The target is an HPt domain-containing protein.

Target sequence: MSYNFNPRIDRDFIISMYEEDYPYIAEVFSTTYNQLEPELQLLKQTYFKNDLEATRRLVHKLKPAYGFVGLKEIEALCQDFENRCQTATTTSDLSASFHALMPALEEGCDIIKQEIEKLTAYKP

Starting nanobody sequence, numbered sequentially along the chain: QVQLQESGGGLVQAGGSLRLSCAASGRTSSVKFMGWFRQAPGKEREFVAAIHWSSGFSYDADSVKGRFAISRDNAKNTVYLQMNSLKPEDTAVYYCAAARLPPRNLARLENAYWGQGTQVTVSS

This is the structural model for those sequences.
């Protein structure tokens, strides 16, 4: 029986980083999820308090977390948002970008959670 | 066990550069990530930068973005931290770390190996 990642996850990247060590991959996904869950809540609060610099710092921190689990499109959205922060003066300048980013981050967190369940149940 | 030996610390003027090195020895086959943390007097240890050993994937803390660069030399089992545009706020003891899991914020590095630290002092 072979293991199949969610199609949103870059399988080739995961295998290049972690080989086929599925218990280790599960550990990476679990530690990543535990970091992301509270930080997404903080990101929402920070954005709506109009704290541009703290918002940018949080997105910078979240970016590699999605990278570790092969969610490359979400990682790229984080990078794009961070780039747009460089020219913004308030968070309202970022409204369209944040509206696109936040649902993607939340969906990514759900994907990670579901993948942990699959990895934990996998018996090679 | 893994032993880590840092070098390259010292006194440098603000705006200057310094390069830290950390050589790993011992049973290094289980190490997947290496990186740098720092601790200023009276403050908690904070993440600076890390690199995935086999792929070269790297990431950094916001406070050093664009100024510090982490790299590795696989043949020498050594990781480097190139520190440019140094500020007095960068003054700290810098610790090399090696771990199986991606190092992040300081809170959960229970399975990491640490070096003894090297002092970096940036004068104004």
């Amino acid at each position: 029986m072979s293991y199949n990642f969610n199609p949103r996850i870059d399988r080739d990247f995961i295998i290049s980083m972690y080989e086929e060590d599925y218990p280790y991959i599960a550990e990476v996904f679990s530690t990543t999820y535990n970091q992301l869950e509270p930080e997404l809540q903080l990101l929402k609060q920070t954005y709506f308090k109009n704290d541009l610099e703290a918002t940018r710092r949080l997105v910078h921190k979240l970016k590699p977390a999605y990278g570790f689990v092969g969610l490359k499109e979400i990682e790229a959205l984080c990078q794009d948002f961070e780039n747009r922060c460089q020219t913004a003066t308030t968070t309202s300048d970022l409204s369209a970008s944040f509206h696109a980013l936040m649902p993607a981050l939340e969906e990514g967190c759900d994907i990670i959670k579901q993948e942990i369940e699959k990895l934990t149940a996998y018996k090679p | 066990q893994v032993q880590l030996q840092e070098s390259g610390g010292g006194l440098v003027q603000a705006g200057g550069s310094l390069r830290l090195s950390c050589a790993a020895s011992g049973r290094t086959s289980s190490v997947k990530f290496m990186g740098w943390f720092r601790q200023a007097p009276g403050k908690e240890r904070e993440f600076v930068a890390a690199i995935h050993w086999s792929s070269g994937f790297s990431y950094d803390a916001d406070s050093v973005k664009g100024r510090f660069a982490i790299s590795r030399d696989n043949a020498k089992n050594t990781v480097y931290l190139q520190m440019n545009s140094l500020k007095p706020e960068d003054t700290a003891v810098y610790y090399c770390a090696a771990a199986r899991l991606p190092p992040r914020n300081l809170a959960r590095l229970e399975n990491a190996y640490w070096g003894q630290g090297t002092q970096v002092t940036v004068s104004s």

All structures and binding effects described here, however plausible, are computed rather than measured.

## Variant 1

If the binder acquires F57Y+N105S, the complex is predicted to be far more stable, and both mutations are carried forward. In CDR2, Phe57 lies against target Met17 and Phe68, whereas Tyr57, in a shifted pose, meets target Phe13, Ser16 and Met17. In CDR3, Ser105 gives up a marginal contact with target Lys61. New polar bonds to target Met17, Glu19 and Asp21 may contribute, but neither mutation can be credited alone.

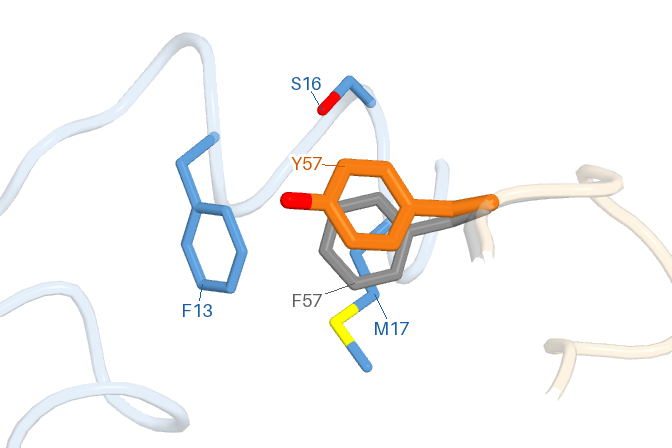
F57Y near target Phe13, Ser16 and Met17, overlaid in the new pose, with the old side chain gray, the new one orange and target residues blue. These views use one predicted model apiece and draw its polar contacts as dashes; the discussion ignores those that don't recur across predictions.

## Variant 2

Predicted affinity for the Y57N+R104Q variant goes down. The smaller Asn57 hydrogen-bonds to the backbone of target Ser16 but no longer covers target Phe13 and Met17. Gln104 keeps the arginine's contact with target Phe68 and adds Pro64 and Ala65. Lost aromatic packing may outweigh these additions.

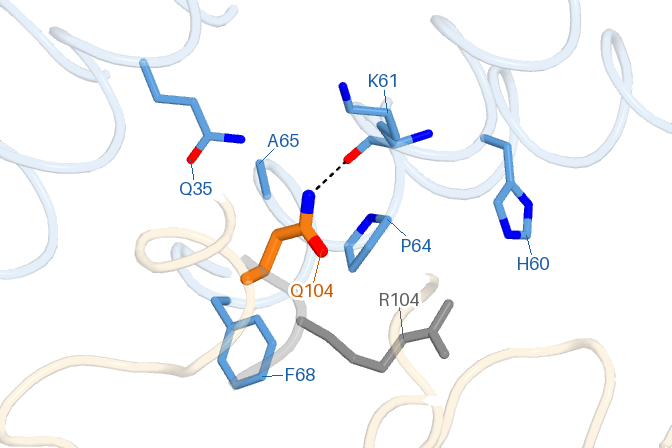
R104Q with target residues including Pro64, Ala65 and Phe68.

## Variant 3

F33Y+Y57K+R100L+A107S produces much weaker predicted binding. No reliable pose emerges, so only the former contacts offer clues. Leu100 cannot reproduce the salt bridge from binder Arg100 to target Glu27, and binder positions 33 and 57, which both rested on target Met17, become more polar. Binder Ala107 had no lasting contact.

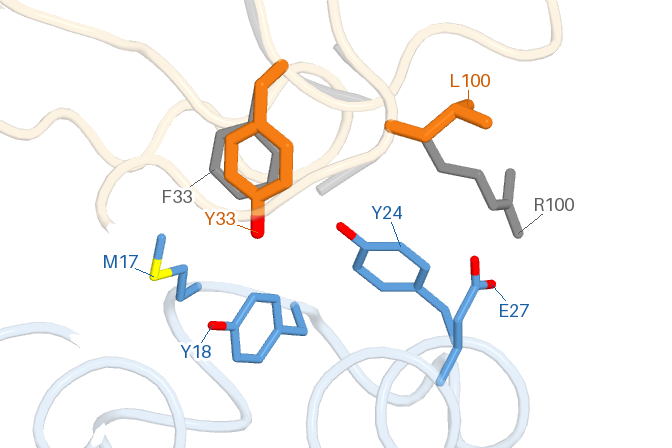
F33Y and R100L placed on the earlier pose, beside target Met17, Tyr18, Tyr24 and Glu27.

## Variant 4

With L101K+L106I, the modelled complex is less stable. The binder docks differently: Lys101 pairs with target Asp21 and leans on target Tyr24, abandoning the leucine's contacts with target Glu27, Val28 and Thr31. Ile106 newly reaches target Pro64, Ala65 and Phe68. The new contacts apparently fail to compensate for the rearrangement.

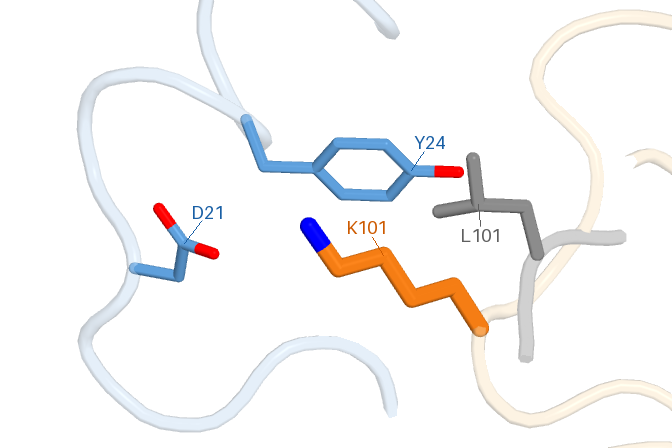
L101K overlaid in the new pose, beside target Asp21 and Tyr24.

## Variant 5

Predicted affinity rises with L106P, which joins F57Y+N105S in the best design so far. Neither leucine nor proline at this CDR3 position contacts the target consistently, so the effect is probably indirect, perhaps through proline restricting the loop backbone. As the pose shifts, binder Tyr57 gains packing against target Phe68 and a hydrogen bond to target Glu75, and binder Tyr59 reaches target Pro64. The bonds to target Glu19 and Asp21 are lost.

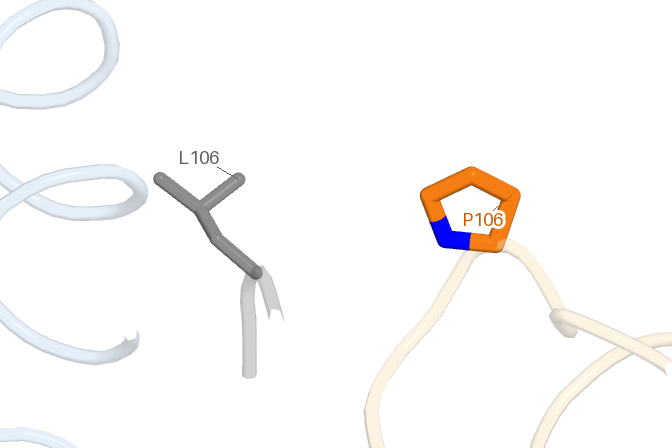
L106P overlaid in the new pose, with no target residue near enough to draw.

## Variant 6

The predicted result of K32R+L101G+R104Y+E110T is much weaker binding. Gly101 only grazes target Tyr24, where leucine covered target Tyr24, Glu27 and Val28. Arg32 adds a salt bridge to target Asp21, Tyr104 spreads over the target from Thr31 to Phe68 with fewer hydrogen bonds than arginine, and position 110 stays out of contact. Lost packing and a more flexible CDR3 are plausible causes.

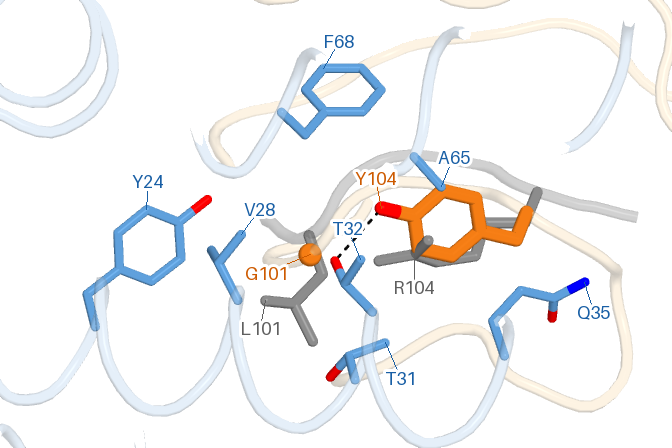
R104Y and L101G with target residues including Tyr24, Val28, Thr32 and Phe68.

## Variant 7

Once the binder carries H52I+P102K, the complex is expected to be far less stable. Its pose cannot be assigned with confidence. Isoleucine's side chain cannot replace the hydrogen bond from binder His52 to the backbone of target Met17, and lysine brings a charge where binder Pro102 sat against nonpolar target Val28 and Phe68. Either change could be responsible.

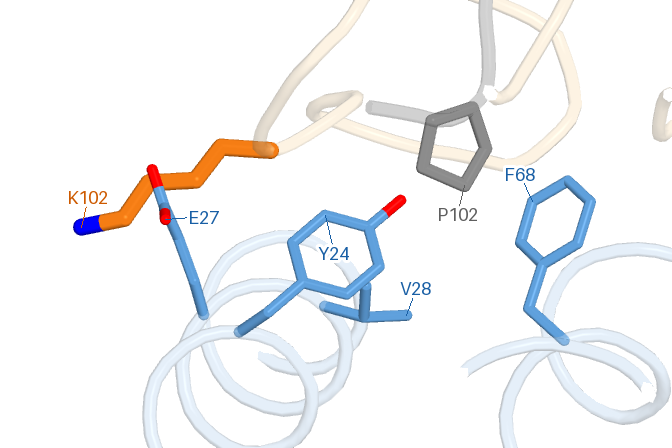
P102K placed on the earlier pose, near target Tyr24, Glu27, Val28 and Phe68.

## Variant 8

Computed affinity for K32S+Y57M falls sharply. Met57 retains the tyrosine's packing against target Phe13, Met17, Gly67 and Phe68 but lacks its hydrogen bond to target Glu75. In CDR1, the short Ser32 scarcely reaches target Tyr24, on which lysine rested. Covering the same nonpolar patch thus seems insufficient, although the two losses cannot be separated.

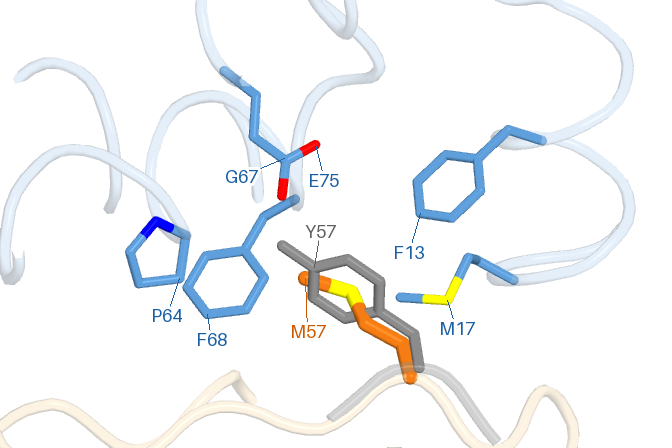
Y57M with target residues including Phe13, Met17, Phe68 and Glu75.

## Variant 9

Y57H+P102N yields much weaker modelled binding. There is no dependable pose to inspect. Both mutations put more polar side chains at positions that previously lay against target Phe68, which may suit that hydrophobic surface poorly.

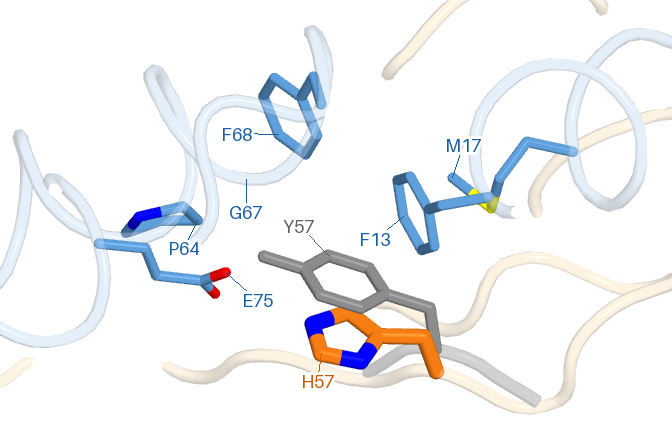
Y57H placed on the earlier pose, near target Phe13, Met17, Phe68 and Glu75.

## Variant 10

With P102F alone, the complex is predicted to be far less stable. Again no pose is well defined. Phenylalanine is hydrophobic, like the proline that contacted target Val28 and Phe68, so this position probably depends on proline's compact shape or backbone constraint.

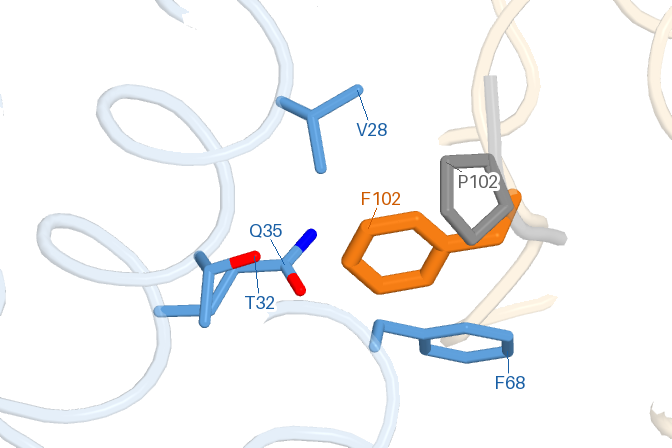
P102F with target Val28, Thr32, Gln35 and Phe68.

## Variant 11

Predicted affinity drops steeply for Y57D+Y59R+L101F+R104H. Asp57 moves toward target Ser16, while Arg59 takes over the target patch around Phe13 and Phe68 and pairs with target Glu75. Phe101 keeps the leucine's contacts, but His104 loses the arginine's hydrogen bonds to target Thr31, Thr32 and Gln35. The shifted pose also breaks framework bonds to target His60 and Arg56, which may add to the cost.

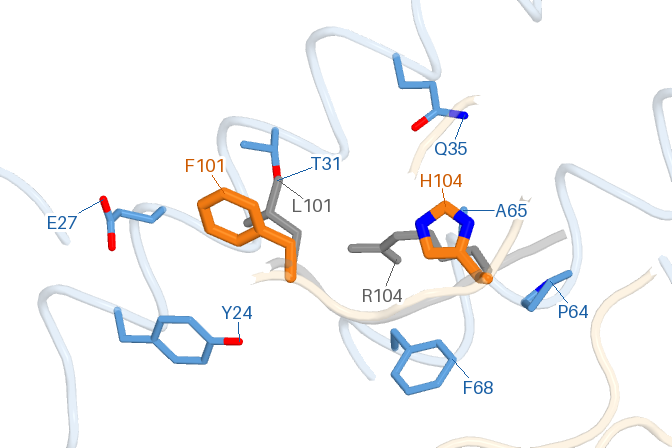
R104H and L101F overlaid in the new pose, near target Tyr24, Thr31, Pro64 and Phe68.

## Variant 12

F33Y+Y57K+R100E+L101K gives much weaker predicted binding. In a different pose, Tyr33 and Lys57 only brush the target, although Lys101 pairs with target Asp21. Glu100 has no persistent contact, where arginine formed a salt bridge with target Glu27. Charge reversal near that acid and lost aromatic packing are both likely liabilities.

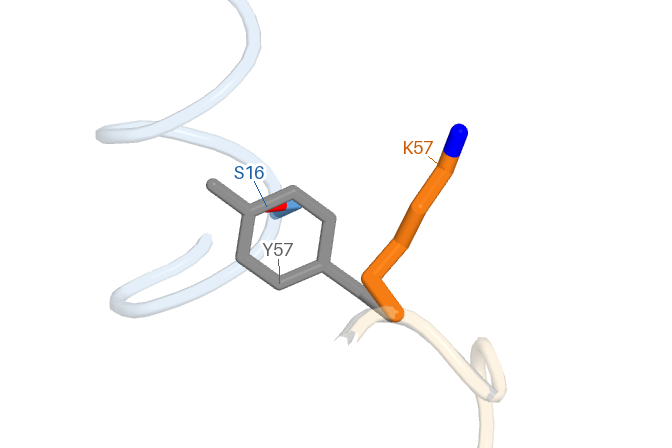
Y57K overlaid in the new pose, beside target Ser16.

## Variant 13

If the binder acquires Y57F+R104Y, the modelled complex is about as stable as before, and the mutations are not kept. Phe57 loses the hydrogen bond to target Glu75 but still covers target Phe13 and Met17. Tyr104 trades the arginine's hydrogen bonds for packing against target Pro64 and Ala65. The pose shifts, and CDR1 gains at target Tyr18, Asp21 and Tyr24 may offset framework losses at target Arg56 and His60.

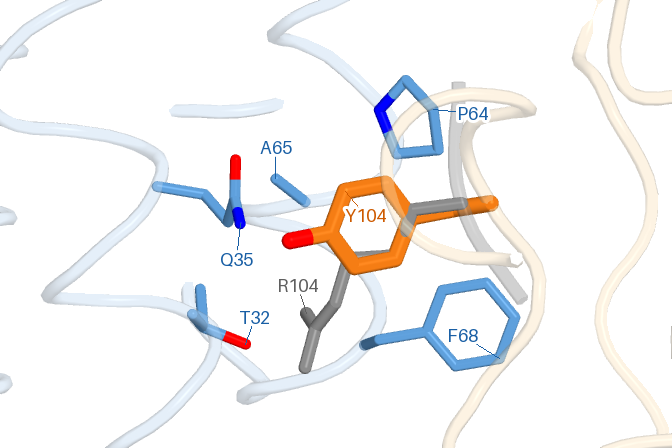
R104Y overlaid in the new pose, near target Thr32, Gln35, Pro64, Ala65 and Phe68.

## Variant 14

Expected affinity for Y57F+L101K+P106L+N111D is far lower. Phe57 cannot hydrogen-bond to target Glu75, and Lys101 leaves target Glu27 and Val28 for Asp21. Leu106 contacts target Pro64, Ala65 and Phe68, while position 111 remains unengaged. Removing the previously favorable Pro106 may matter, but the contacts do not single out a cause.

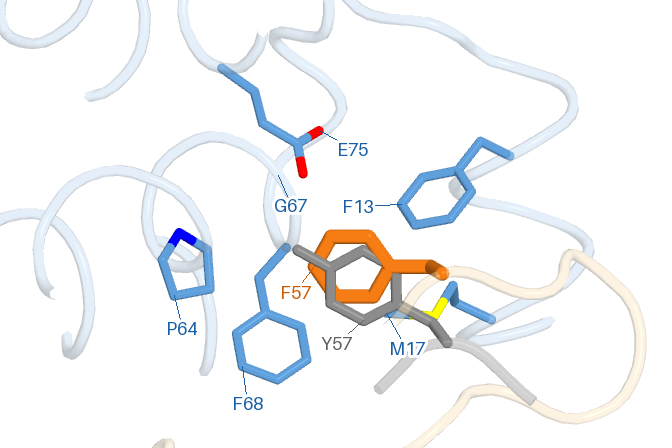
Y57F with target residues including Phe13, Pro64, Phe68 and Glu75.

## Variant 15

L101R+S105D+A107W+R108T produces tighter predicted binding, and all four mutations are kept. Arg101 forms a salt bridge with target Asp21 and retains contact with target Tyr24. Asp105 hydrogen-bonds to target Gln35, replacing the serine's backbone bond to target Lys61. Trp107 lies against target Lys61 and Pro64, which alanine did not engage, and position 108 stays off the target. The pose shifts as well. Lys101 also reached target Asp21 in variants that fared worse, so that salt bridge alone is unlikely to explain the gain.

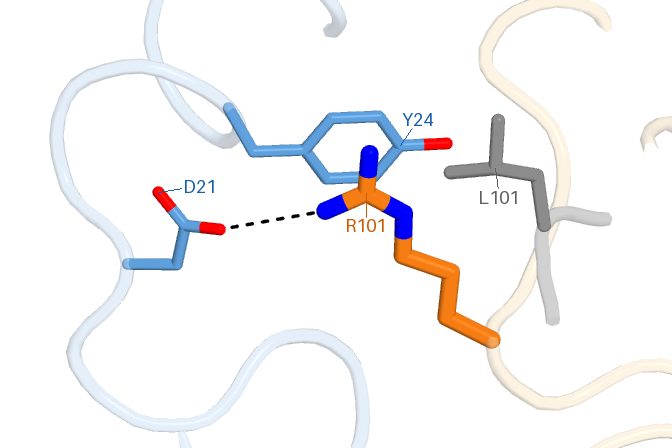
L101R overlaid in the new pose, beside target Asp21 and Tyr24.

## Final design and target preferences

The best design overall is variant 15, which carries F57Y+L101R+N105D+L106P+A107W+R108T relative to the start. It is predicted to bind far better than the starting nanobody, with a confidently modelled interface.

Final sequence: QVQLQESGGGLVQAGGSLRLSCAASGRTSSVKFMGWFRQAPGKEREFVAAIHWSSGYSYDADSVKGRFAISRDNAKNTVYLQMNSLKPEDTAVYYCAAARRPPRDPWTLENAYWGQGTQVTVSS

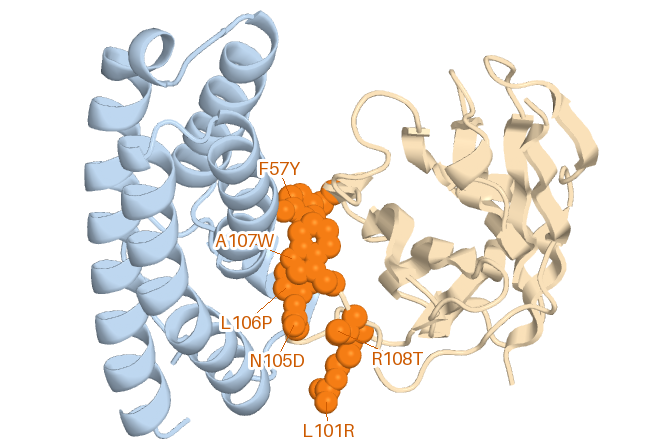
The final complex, with the target pale blue, the binder pale orange and side chains that differ from the start as orange spheres.

The predictions favor a binder that surrounds target Phe68 and its nonpolar neighbors with rings, here Phe33, Tyr57, Tyr59, Pro103, Pro106 and Trp107. Tyrosine suits binder position 57, where it both packs and bonds to target Glu75, though phenylalanine is tolerated in one combination. Single mutations support proline over phenylalanine at binder position 102 and over leucine at 106.

Around this core, the models favor complementary polar groups: binder Arg101 and Arg104 opposite target Asp21 and Glu27, binder Asp105 beside target Gln35, and binder His52 against the target backbone at Ser16. Framework Asp60, Asp62 and Lys65 engage target His60 and nearby charges.

Changes that the predictions disfavor include replacing binder Pro102 and, on evidence from combined mutations only, placing small polar, charged or flexible side chains at position 57, placing glycine or lysine at 101, or removing His52 or Arg100.